The target was peptide methionine sulfoxide reductase MsrA 2 from Rhizobium meliloti: MLRLLFGFLVTCFLLLPARAAEPQYAIFAGGCFWCVESDFDAVPGVLETISGYAGGKSANPTYEDYAKGGHREVVRVKFDPDRVSYAELVGVLFRTTDPTDGDGQFCDRGFAYTTAIHALNERQAMDAKAEKIKAEAELGRPIVTPVEGAAKFWPAEDYHQDFGKRNPIRYWYYRNGCGRNRTVEKLWGDRAYAGVSH

The starting nanobody, numbered sequentially along its chain, was: EVQLVESGGGLVQPGGSLRLSCAASGFILFFYWMSWVRQAPGKGLEWIGRINRAGSTKYNPSLQSLVTISRDNSKNTLYLQMNSLRAEDTATYYCARGGGPLLADLDYWGQGTTVTVSS

Predicted starting complex, target first:
Amino acid sequence: MLRLLFGFLVTCFLLLPARAAEPQYAIFAGGCFWCVESDFDAVPGVLETISGYAGGKSANPTYEDYAKGGHREVVRVKFDPDRVSYAELVGVLFRTTDPTDGDGQFCDRGFAYTTAIHALNERQAMDAKAEKIKAEAELGRPIVTPVEGAAKFWPAEDYHQDFGKRNPIRYWYYRNGCGRNRTVEKLWGDRAYAGVSH
Amino acid sequence: EVQLVESGGGLVQPGGSLRLSCAASGFILFFYWMSWVRQAPGKGLEWIGRINRAGSTKYNPSLQSLVTISRDNSKNTLYLQMNSLRAEDTATYYCARGGGPLLADLDYWGQGTTVTVSS
């Protein structure tokens, strides 16, 4: 009596779902974090933006003292790597700022408002450096935005979060009056705001 | 042409109050970090306080019980309210604009207005 044990074991491997990639984080400085936050919120695949401070040595920075502590204004971007790459987000940073300005951004002056990429790991540092070279070639000018190592992220006060959505008239008046859009369009031409869904 | 014009200075008796104004032109005041600074005769500059562009204030700890900084965005004007004035508060009072949050970021100054506190 031969009993054939044909098990259904092979069929079970065909039903395993692909795992979704874990969300990733990026930290960018692009001048006033109200504007940087608003621009990254409009990028498909960005899940969350948090305005804050990074790059300085002081602990527990506040809006009053972050710059004295050596921090920049930054935005921490949470993103879905299946929908947008880190390299694409670096590209957005360059094409939403004046990355040739080492002394501030637009009407905002000083170190706290300079552009920077705070790479969280070696892969991000390499991708950011590659995107910087591509952006320099495209622009035909040096990009002064540094690619820096990992920095502790400090969230800003609640009244800074989603500022453009919560204060739309004041935000738009500031953004236009400071000349951000006009300066970026003059610098980048048809590439201005590439990757932003507006 | 960025301009800052202080007004409201003058003679006041000890214990009195005074409100200084700073009219801004050529820029929008609430885009910036705005400071009040004073200089007593024969002395160096003394920072009084600041209003940041979110509207929060910070003061010199030695003056914080005596002064209040405010702004009127519709008039593009910064104010300094001073109370319980003493002879040592005799100074020229300046408003100054900051393009950034550090005192080193102060880029434009008014001509000043003189306050004299005497009986």

Every structure and outcome here was predicted by computation, and none was checked in an experiment.

## Step 1: Positions 31 and 53

We begin with two nanobody mutations, phenylalanine 31 to valine and arginine 53 to tryptophan. Phe31, in CDR1, lay against the target's Tyr173, Tyr174 and Gly177. Arg53, in CDR2, formed a salt bridge with target Asp108 and hydrogen bonds with Tyr63, Tyr113 and Tyr174.

The pair was predicted to impair binding severely, and the nanobody could no longer be placed reliably. Tryptophan cannot make that salt bridge, a plausible cause, although valine may have contributed.

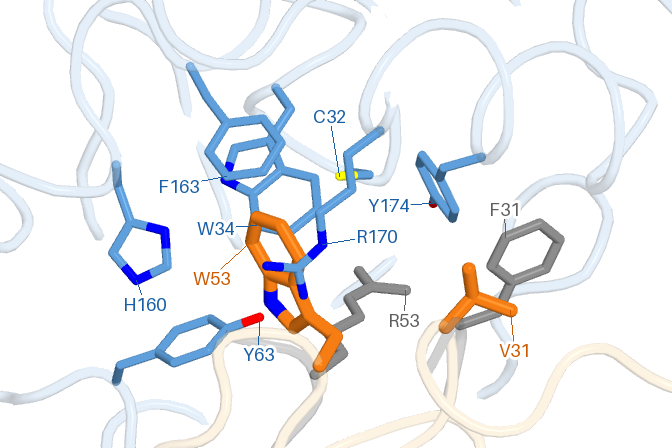
Arginine 53 to tryptophan and phenylalanine 31 to valine overlaid on the earlier pose, with old side chains gray, new ones orange, and target residues including Trp34, Tyr63 and Tyr174 blue. Here and below, any dashes link polar atoms that lie close in one sampled model; the text follows the consensus of the predictions, so the two can differ.

## Step 2: Positions 33 and 54

Again from the starting nanobody, tryptophan 33 went to tyrosine and alanine 54 to tryptophan. Both original residues touched target Tyr63. Trp33 also hydrogen-bonded to Tyr113, while Ala54 met Tyr159.

The modelled interface deteriorated sharply, leaving no dependable arrangement to inspect. A smaller ring at 33 might have lost contact, or a large one at 54 might have crowded the target.

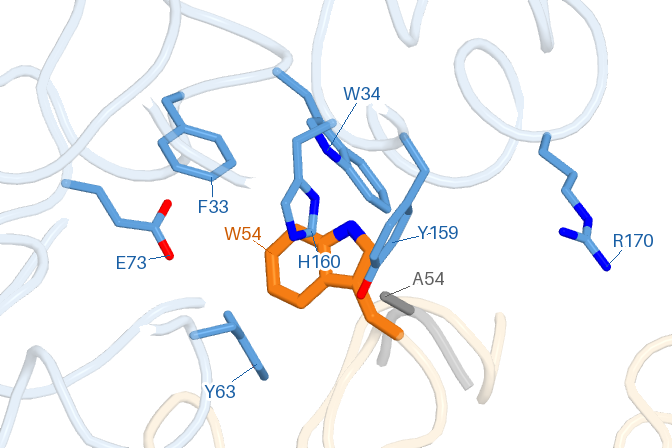
Alanine 54 to tryptophan near target Trp34, Tyr63 and Tyr159.

## Step 3: Positions 52 and 100

Next came the binder's asparagine 52 to lysine and glycine 100 to methionine. Asn52 rested against target Tyr63 and hydrogen-bonded to Glu64. Gly100, in CDR3, only grazed target Arg109 and Tyr113.

These mutations were expected to reduce affinity greatly, and no clear binding mode emerged. You might like a lysine beside a glutamate, but any charge benefit was apparently outweighed, perhaps by the length of either new side chain.

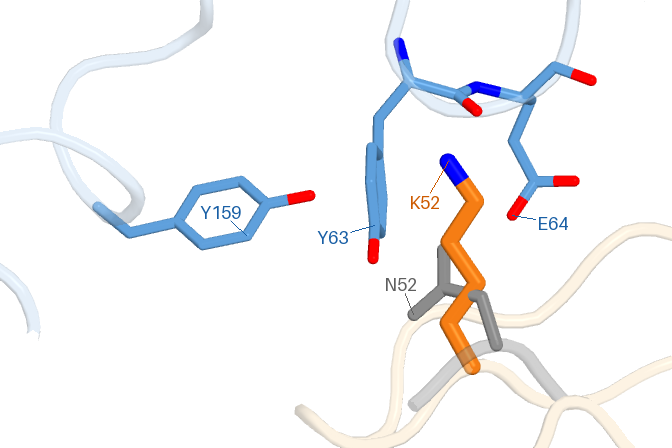
Asparagine 52 to lysine, overlaid on the earlier pose beside target Tyr63, Glu64 and Tyr159.

## Step 4: Position 99

Here there was a single CDR3 mutation, glycine 99 to leucine. The glycine's backbone had hydrogen-bonded to the backbone of target Arg109.

Leucine was predicted to impair binding badly, with the nanobody's position left uncertain. Leucine can make the same backbone bond, so that contact alone did not explain the result. The loop may have benefited from glycine's conformational freedom.

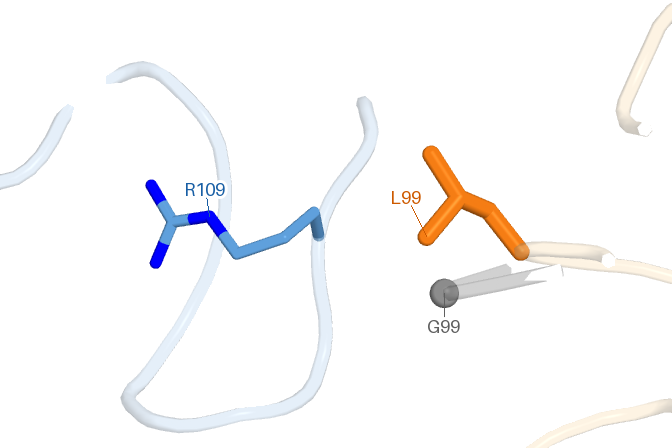
Glycine 99 to leucine beside target Arg109.

## Step 5: Position 100

One residue along, the mutation was glycine 100 to tyrosine, where the binder had only brushed the target's Arg109 and Tyr113.

The modelled interface deteriorated greatly, and no trustworthy contacts could be read from it. A residue that hardly touches the target can still matter: this glycine may have allowed a tight turn, or sat where a ring could not fit.

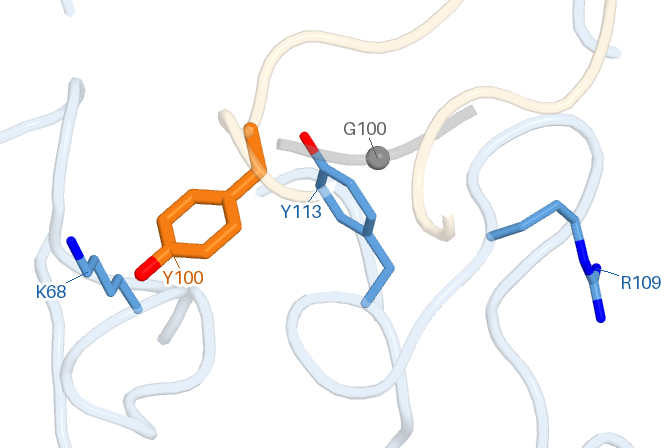
Glycine 100 to tyrosine, superimposed on the earlier pose near target Lys68, Arg109 and Tyr113.

## Step 6: Positions 31 and 99

Now consider phenylalanine 31 to threonine with glycine 99 to glutamate. The binder's Phe31 had leaned on the target helix carrying Tyr173 and Tyr174, and Gly99 had bonded to the backbone of target Arg109.

A large reduction in affinity was expected, and the complex had no well-defined geometry. Lost hydrophobic contact or lost loop flexibility could have been responsible. The starting nanobody remained the best design so far.

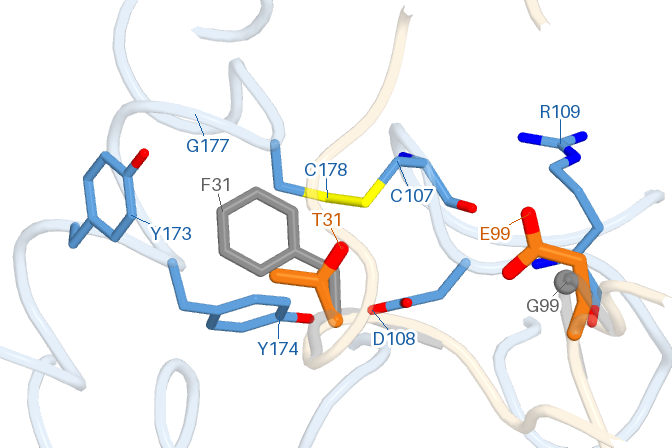
Phenylalanine 31 to threonine and glycine 99 to glutamate on the earlier pose, with target Arg109, Tyr173 and Tyr174.

## Step 7: Positions 31 and 58

This step combined phenylalanine 31 to isoleucine with lysine 58 to threonine. Phe31 had touched target Tyr173, Tyr174 and Gly177, while Lys58, in CDR2, lay against target Glu64.

The modelled interface improved, and both mutations were carried forward. Ile31 kept Tyr174 and Gly177 but gave up Tyr173, and Thr58 hydrogen-bonded to Glu64. Elsewhere, the binder's Pro101 lost contact with target Ala112. A compact hydrophobic fit against the helix, the new hydrogen bond, or both could explain the gain.

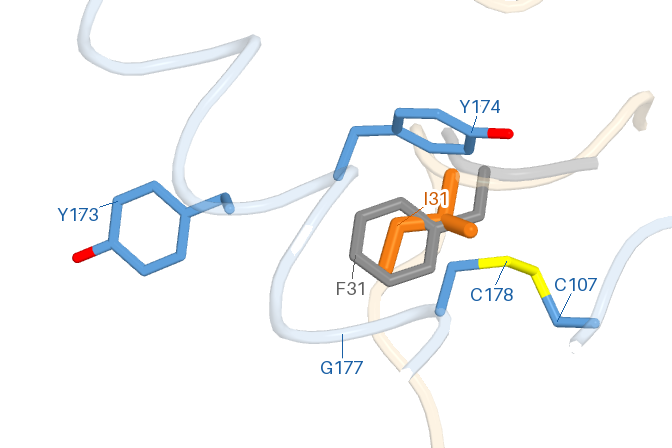
Phenylalanine 31 to isoleucine among target Cys107, Tyr173, Tyr174 and Gly177.

## Step 8: Position 53

On that new background came arginine 53 to leucine. The binder's arginine lay against target Trp34 and Tyr174, paired with Asp108, and hydrogen-bonded to Tyr113, Tyr174 and, through its backbone, Arg170.

This mutation alone was predicted to impair binding severely, and no reliable placement remained. Leucine offers hydrophobic surface without charge or side-chain hydrogen bonds, which suggests that arginine's polar tip mattered.

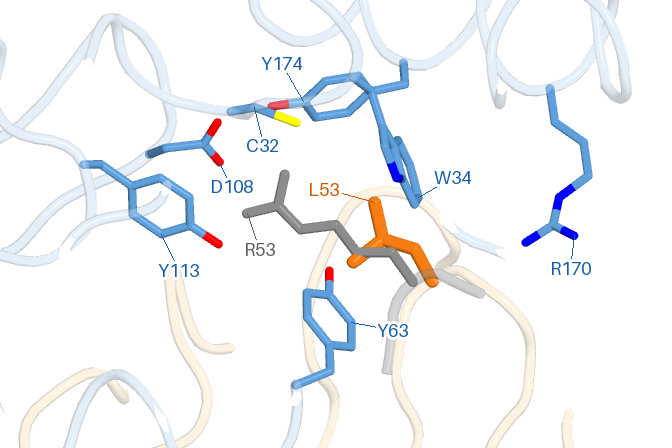
Arginine 53 to leucine, overlaid on the earlier pose with target Trp34, Asp108, Tyr113 and Tyr174.

## Step 9: Positions 58 and 99

The binder then received threonine 58 to leucine and glycine 99 to leucine. Thr58 had hydrogen-bonded to target Glu64, and Gly99 to the backbone of Arg109.

Together they were expected to reduce affinity. Leu58 touched Glu64 without a hydrogen bond, while Leu99 kept the backbone bond and also rested against Arg109. So leucine at 99 could be accommodated in this setting, unlike in step 4, though either reduced flexibility or the lost bond at 58 may have carried a cost.

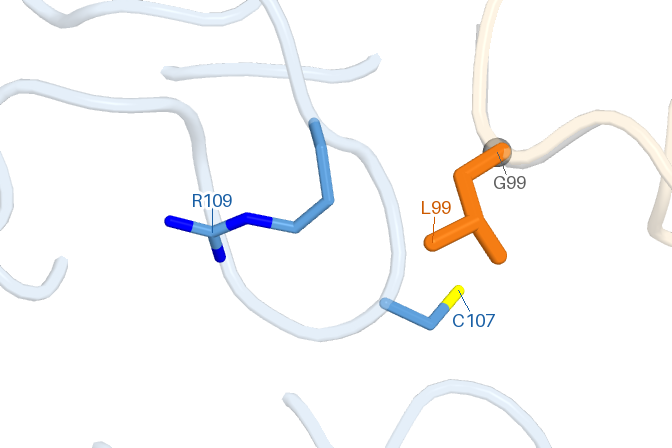
Glycine 99 to leucine with target Cys107 and Arg109.

## Step 10: Positions 32 and 58

The next mutations were tyrosine 32 to tryptophan and threonine 58 to serine. Tyr32, in CDR1, touched target Cys107, and Thr58 had its hydrogen bond to Glu64.

Against the best design so far, the modelled interface deteriorated. Trp32 reached no new partner beyond Cys107, Ser58 met Glu64 without bonding to it, and the binder's Arg53 lost its hydrogen bond to target Tyr113. Keeping a hydroxyl thus did not guarantee keeping a bond, though either mutation could have caused the decline.

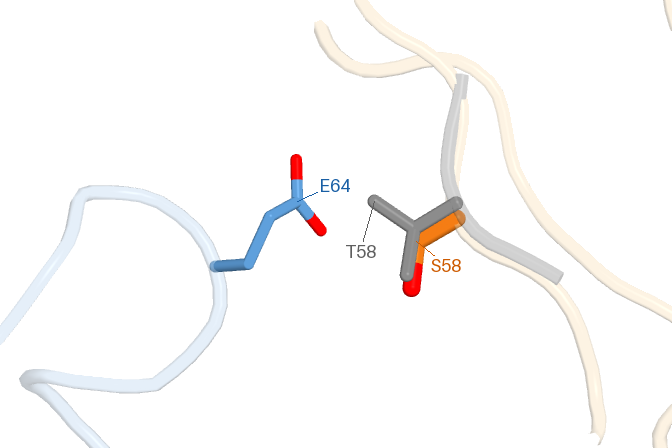
Threonine 58 to serine next to target Glu64.

## Step 11: Position 53

What about arginine 53 to asparagine? The binder's arginine had reached target Asp108 while contacting Trp34, Tyr113 and Tyr174.

Asparagine was expected to reduce affinity drastically, and the nanobody's orientation became unclear. Polarity alone seemed insufficient, probably because a short, neutral amide lacks both the reach and the charge to pair with Asp108.

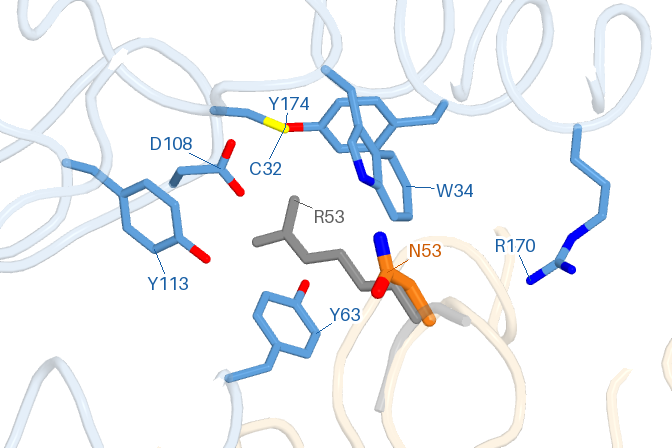
Arginine 53 to asparagine, laid over the earlier pose near target Trp34, Asp108 and Tyr174.

## Step 12: Positions 98 and 101

Back in CDR3, we have glycine 98 to alanine and proline 101 to alanine. Gly98 had no consistent contact with the target, whereas Pro101 sat against its Ala67 and Tyr113.

The pair was predicted to improve binding, and both joined the best design so far. Ala101 touched target Tyr66 and Tyr113, and Ala98 still had no regular partner. The binder's Trp33 gained contact with target Glu64 but lost its hydrogen bond to Tyr113. These exchanges did not clearly explain the gain; perhaps the loop settled into a better shape.

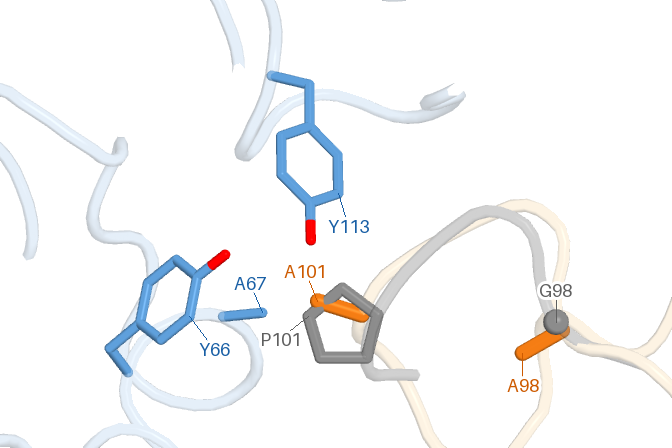
Proline 101 to alanine and glycine 98 to alanine, with target Tyr66, Ala67 and Tyr113.

## Step 13: Positions 99 and 101

In the same loop followed glycine 99 to tryptophan and alanine 101 to tyrosine. Gly99 had supplied the backbone bond to target Arg109, and Ala101 had nestled against Tyr66 and Tyr113.

There was a steep deterioration in the modelled interface, with no convincing docking arrangement. Two aromatic side chains may have been more than this stretch could hold, although their effects could not be separated.

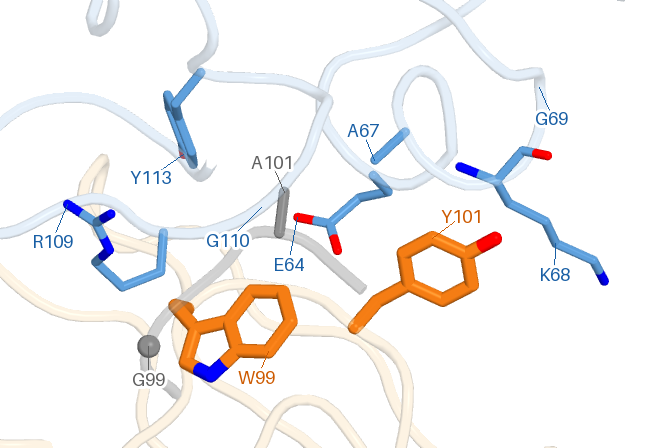
Alanine 101 to tyrosine and glycine 99 to tryptophan on the earlier pose, near target Ala67, Arg109 and Tyr113.

## Step 14: Positions 53 and 56

In CDR2, arginine 53 to tyrosine was paired with serine 56 to aspartate. Arg53 held the salt bridge to target Asp108, while Ser56 only skimmed Glu64 and Tyr159.

Binding was predicted to be heavily impaired, and the new contacts could not be assigned. Tyrosine removed a positive charge near Asp108 and aspartate added a negative one near Glu64, so either could have spoiled the electrostatic match.

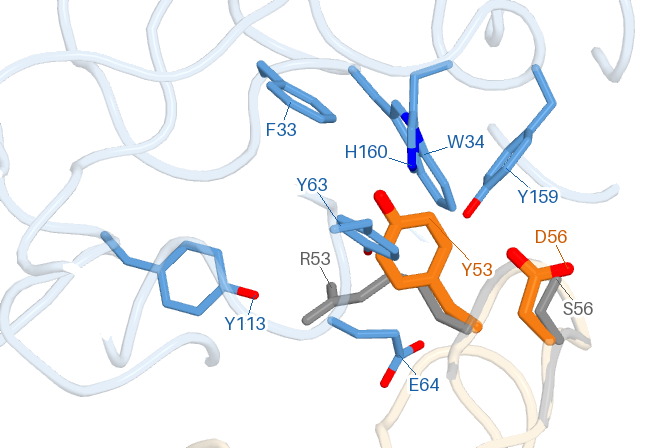
Arginine 53 to tyrosine and serine 56 to aspartate on the earlier pose, with target Trp34, Glu64 and Tyr159.

## Step 15: Position 31

We return to CDR1 for isoleucine 31 to tyrosine. The isoleucine had fitted against the target's Tyr174 and Gly177.

This was expected to reduce affinity substantially, and the complex could not be modelled with confidence. A long ring ending in a hydroxyl probably suited this helix surface less well than a compact, nonpolar side chain. Phenylalanine had been accommodated earlier, so aromaticity alone was an unlikely explanation.

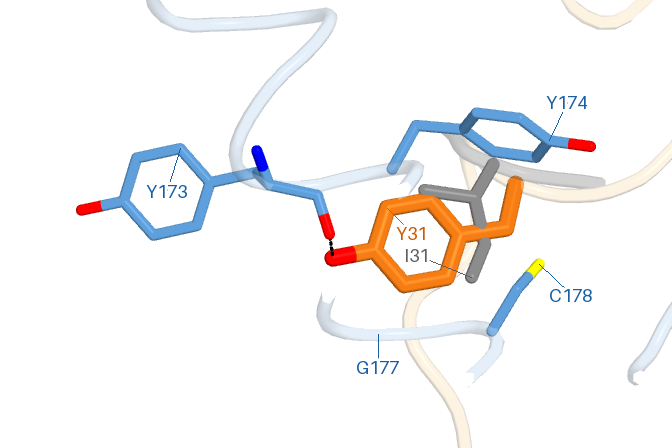
Isoleucine 31 to tyrosine beside target Tyr173, Tyr174, Gly177 and Cys178.

## Step 16: Position 53

Arginine 53 to leucine came up again, now with alanines at binder positions 98 and 101. The arginine still engaged target Trp34, Asp108, Tyr113, Arg170 and Tyr174.

As before, the modelled interface deteriorated drastically and gave no dependable pose. The altered CDR3 apparently could not make up for the arginine's interactions.

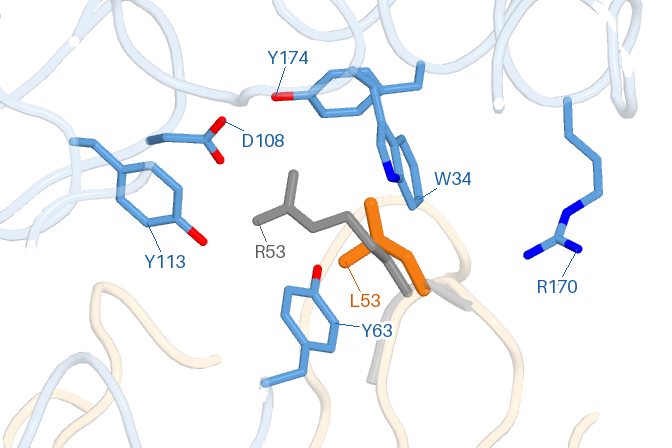
Arginine 53 to leucine, superimposed on the earlier pose among target Trp34, Asp108 and Tyr113.

## Step 17: Positions 52 and 101

Here the binder's asparagine 52 went to tyrosine and alanine 101 to valine. Asn52 had touched target Tyr63 and hydrogen-bonded to Glu64, while Ala101 met Tyr66 and Tyr113.

The combination was predicted to impair binding greatly, leaving the nanobody's placement unresolved. Tyrosine may have disrupted a close polar contact, or the branched valine may have fitted the loop poorly.

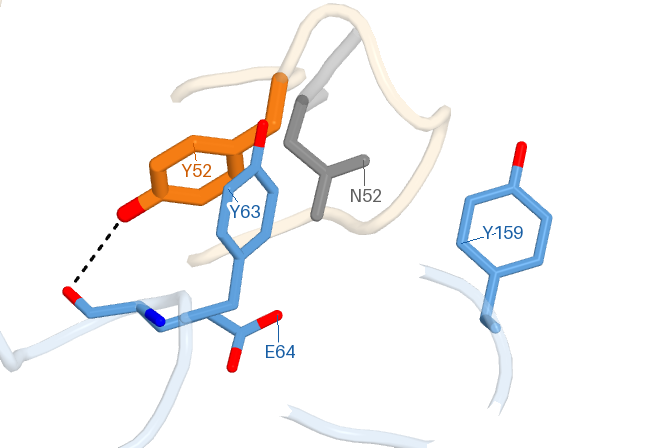
Asparagine 52 to tyrosine near target Tyr63, Glu64 and Tyr159.

## Step 18: Position 54

Now take alanine 54 to isoleucine. In the best design so far, this CDR2 alanine touched the target's Trp34 and Tyr159.

The mutation was expected to enhance affinity, and it was kept. Ile54 had the same partners, and its larger hydrophobic side chain probably filled the space beside their rings more fully. The gain came even though the binder's Arg53 lost its hydrogen bond to target Tyr113.

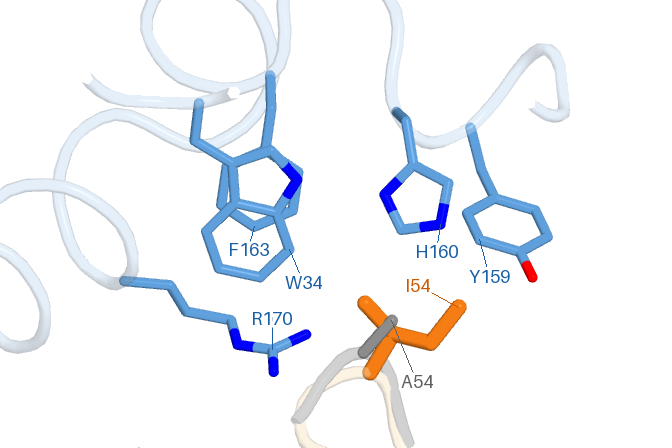
Alanine 54 to isoleucine among target Trp34, Tyr159, His160 and Phe163.

## What the predictions favored

Step 18 gave the best design overall, with Ile31, Ile54, Thr58, Ala98 and Ala101. Its interface was modelled with confidence and was greatly improved over the start.

Its sequence was: EVQLVESGGGLVQPGGSLRLSCAASGFILFIYWMSWVRQAPGKGLEWIGRINRIGSTTYNPSLQSLVTISRDNSKNTLYLQMNSLRAEDTATYYCARAGGALLADLDYWGQGTTVTVSS

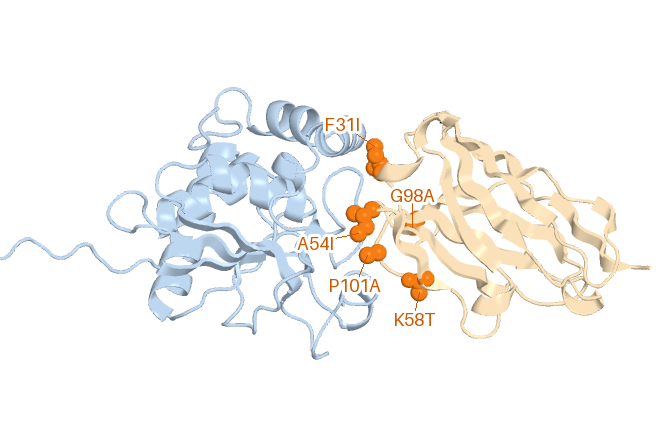
The whole final complex, with the target pale blue, the binder pale orange, and side chains that differ from the start as orange spheres.

So what did this target want from a binder? Above all, the predictions favored arginine at 53, pairing with target Asp108 beside Trp34 and Tyr174. Every variant lacking it fared far worse. Next to it, they preferred isoleucine to alanine at 54, against target Trp34 and Tyr159. At 31, they favored a compact hydrophobic residue facing target Tyr174 and Gly177.

Around these, the binder retained aromatic residues at 30, 32 and 33, against target Tyr173, Cys107 and Tyr63 respectively, and hydrogen bonds from Arg50 and Asn52 to target Glu64. None of those positions was tested alone. Support for Thr58 was also tentative, since it always changed with another residue and was not among the final contacts.

In CDR3, the predictions favored small residues: Gly99 against the backbone of target Arg109, Gly100 beside it, and the alanines at 98 and 101 as a pair. They argued against bulky side chains at 99 and 100, against tyrosine at 31, and most consistently against giving up the long, positively charged side chain at 53.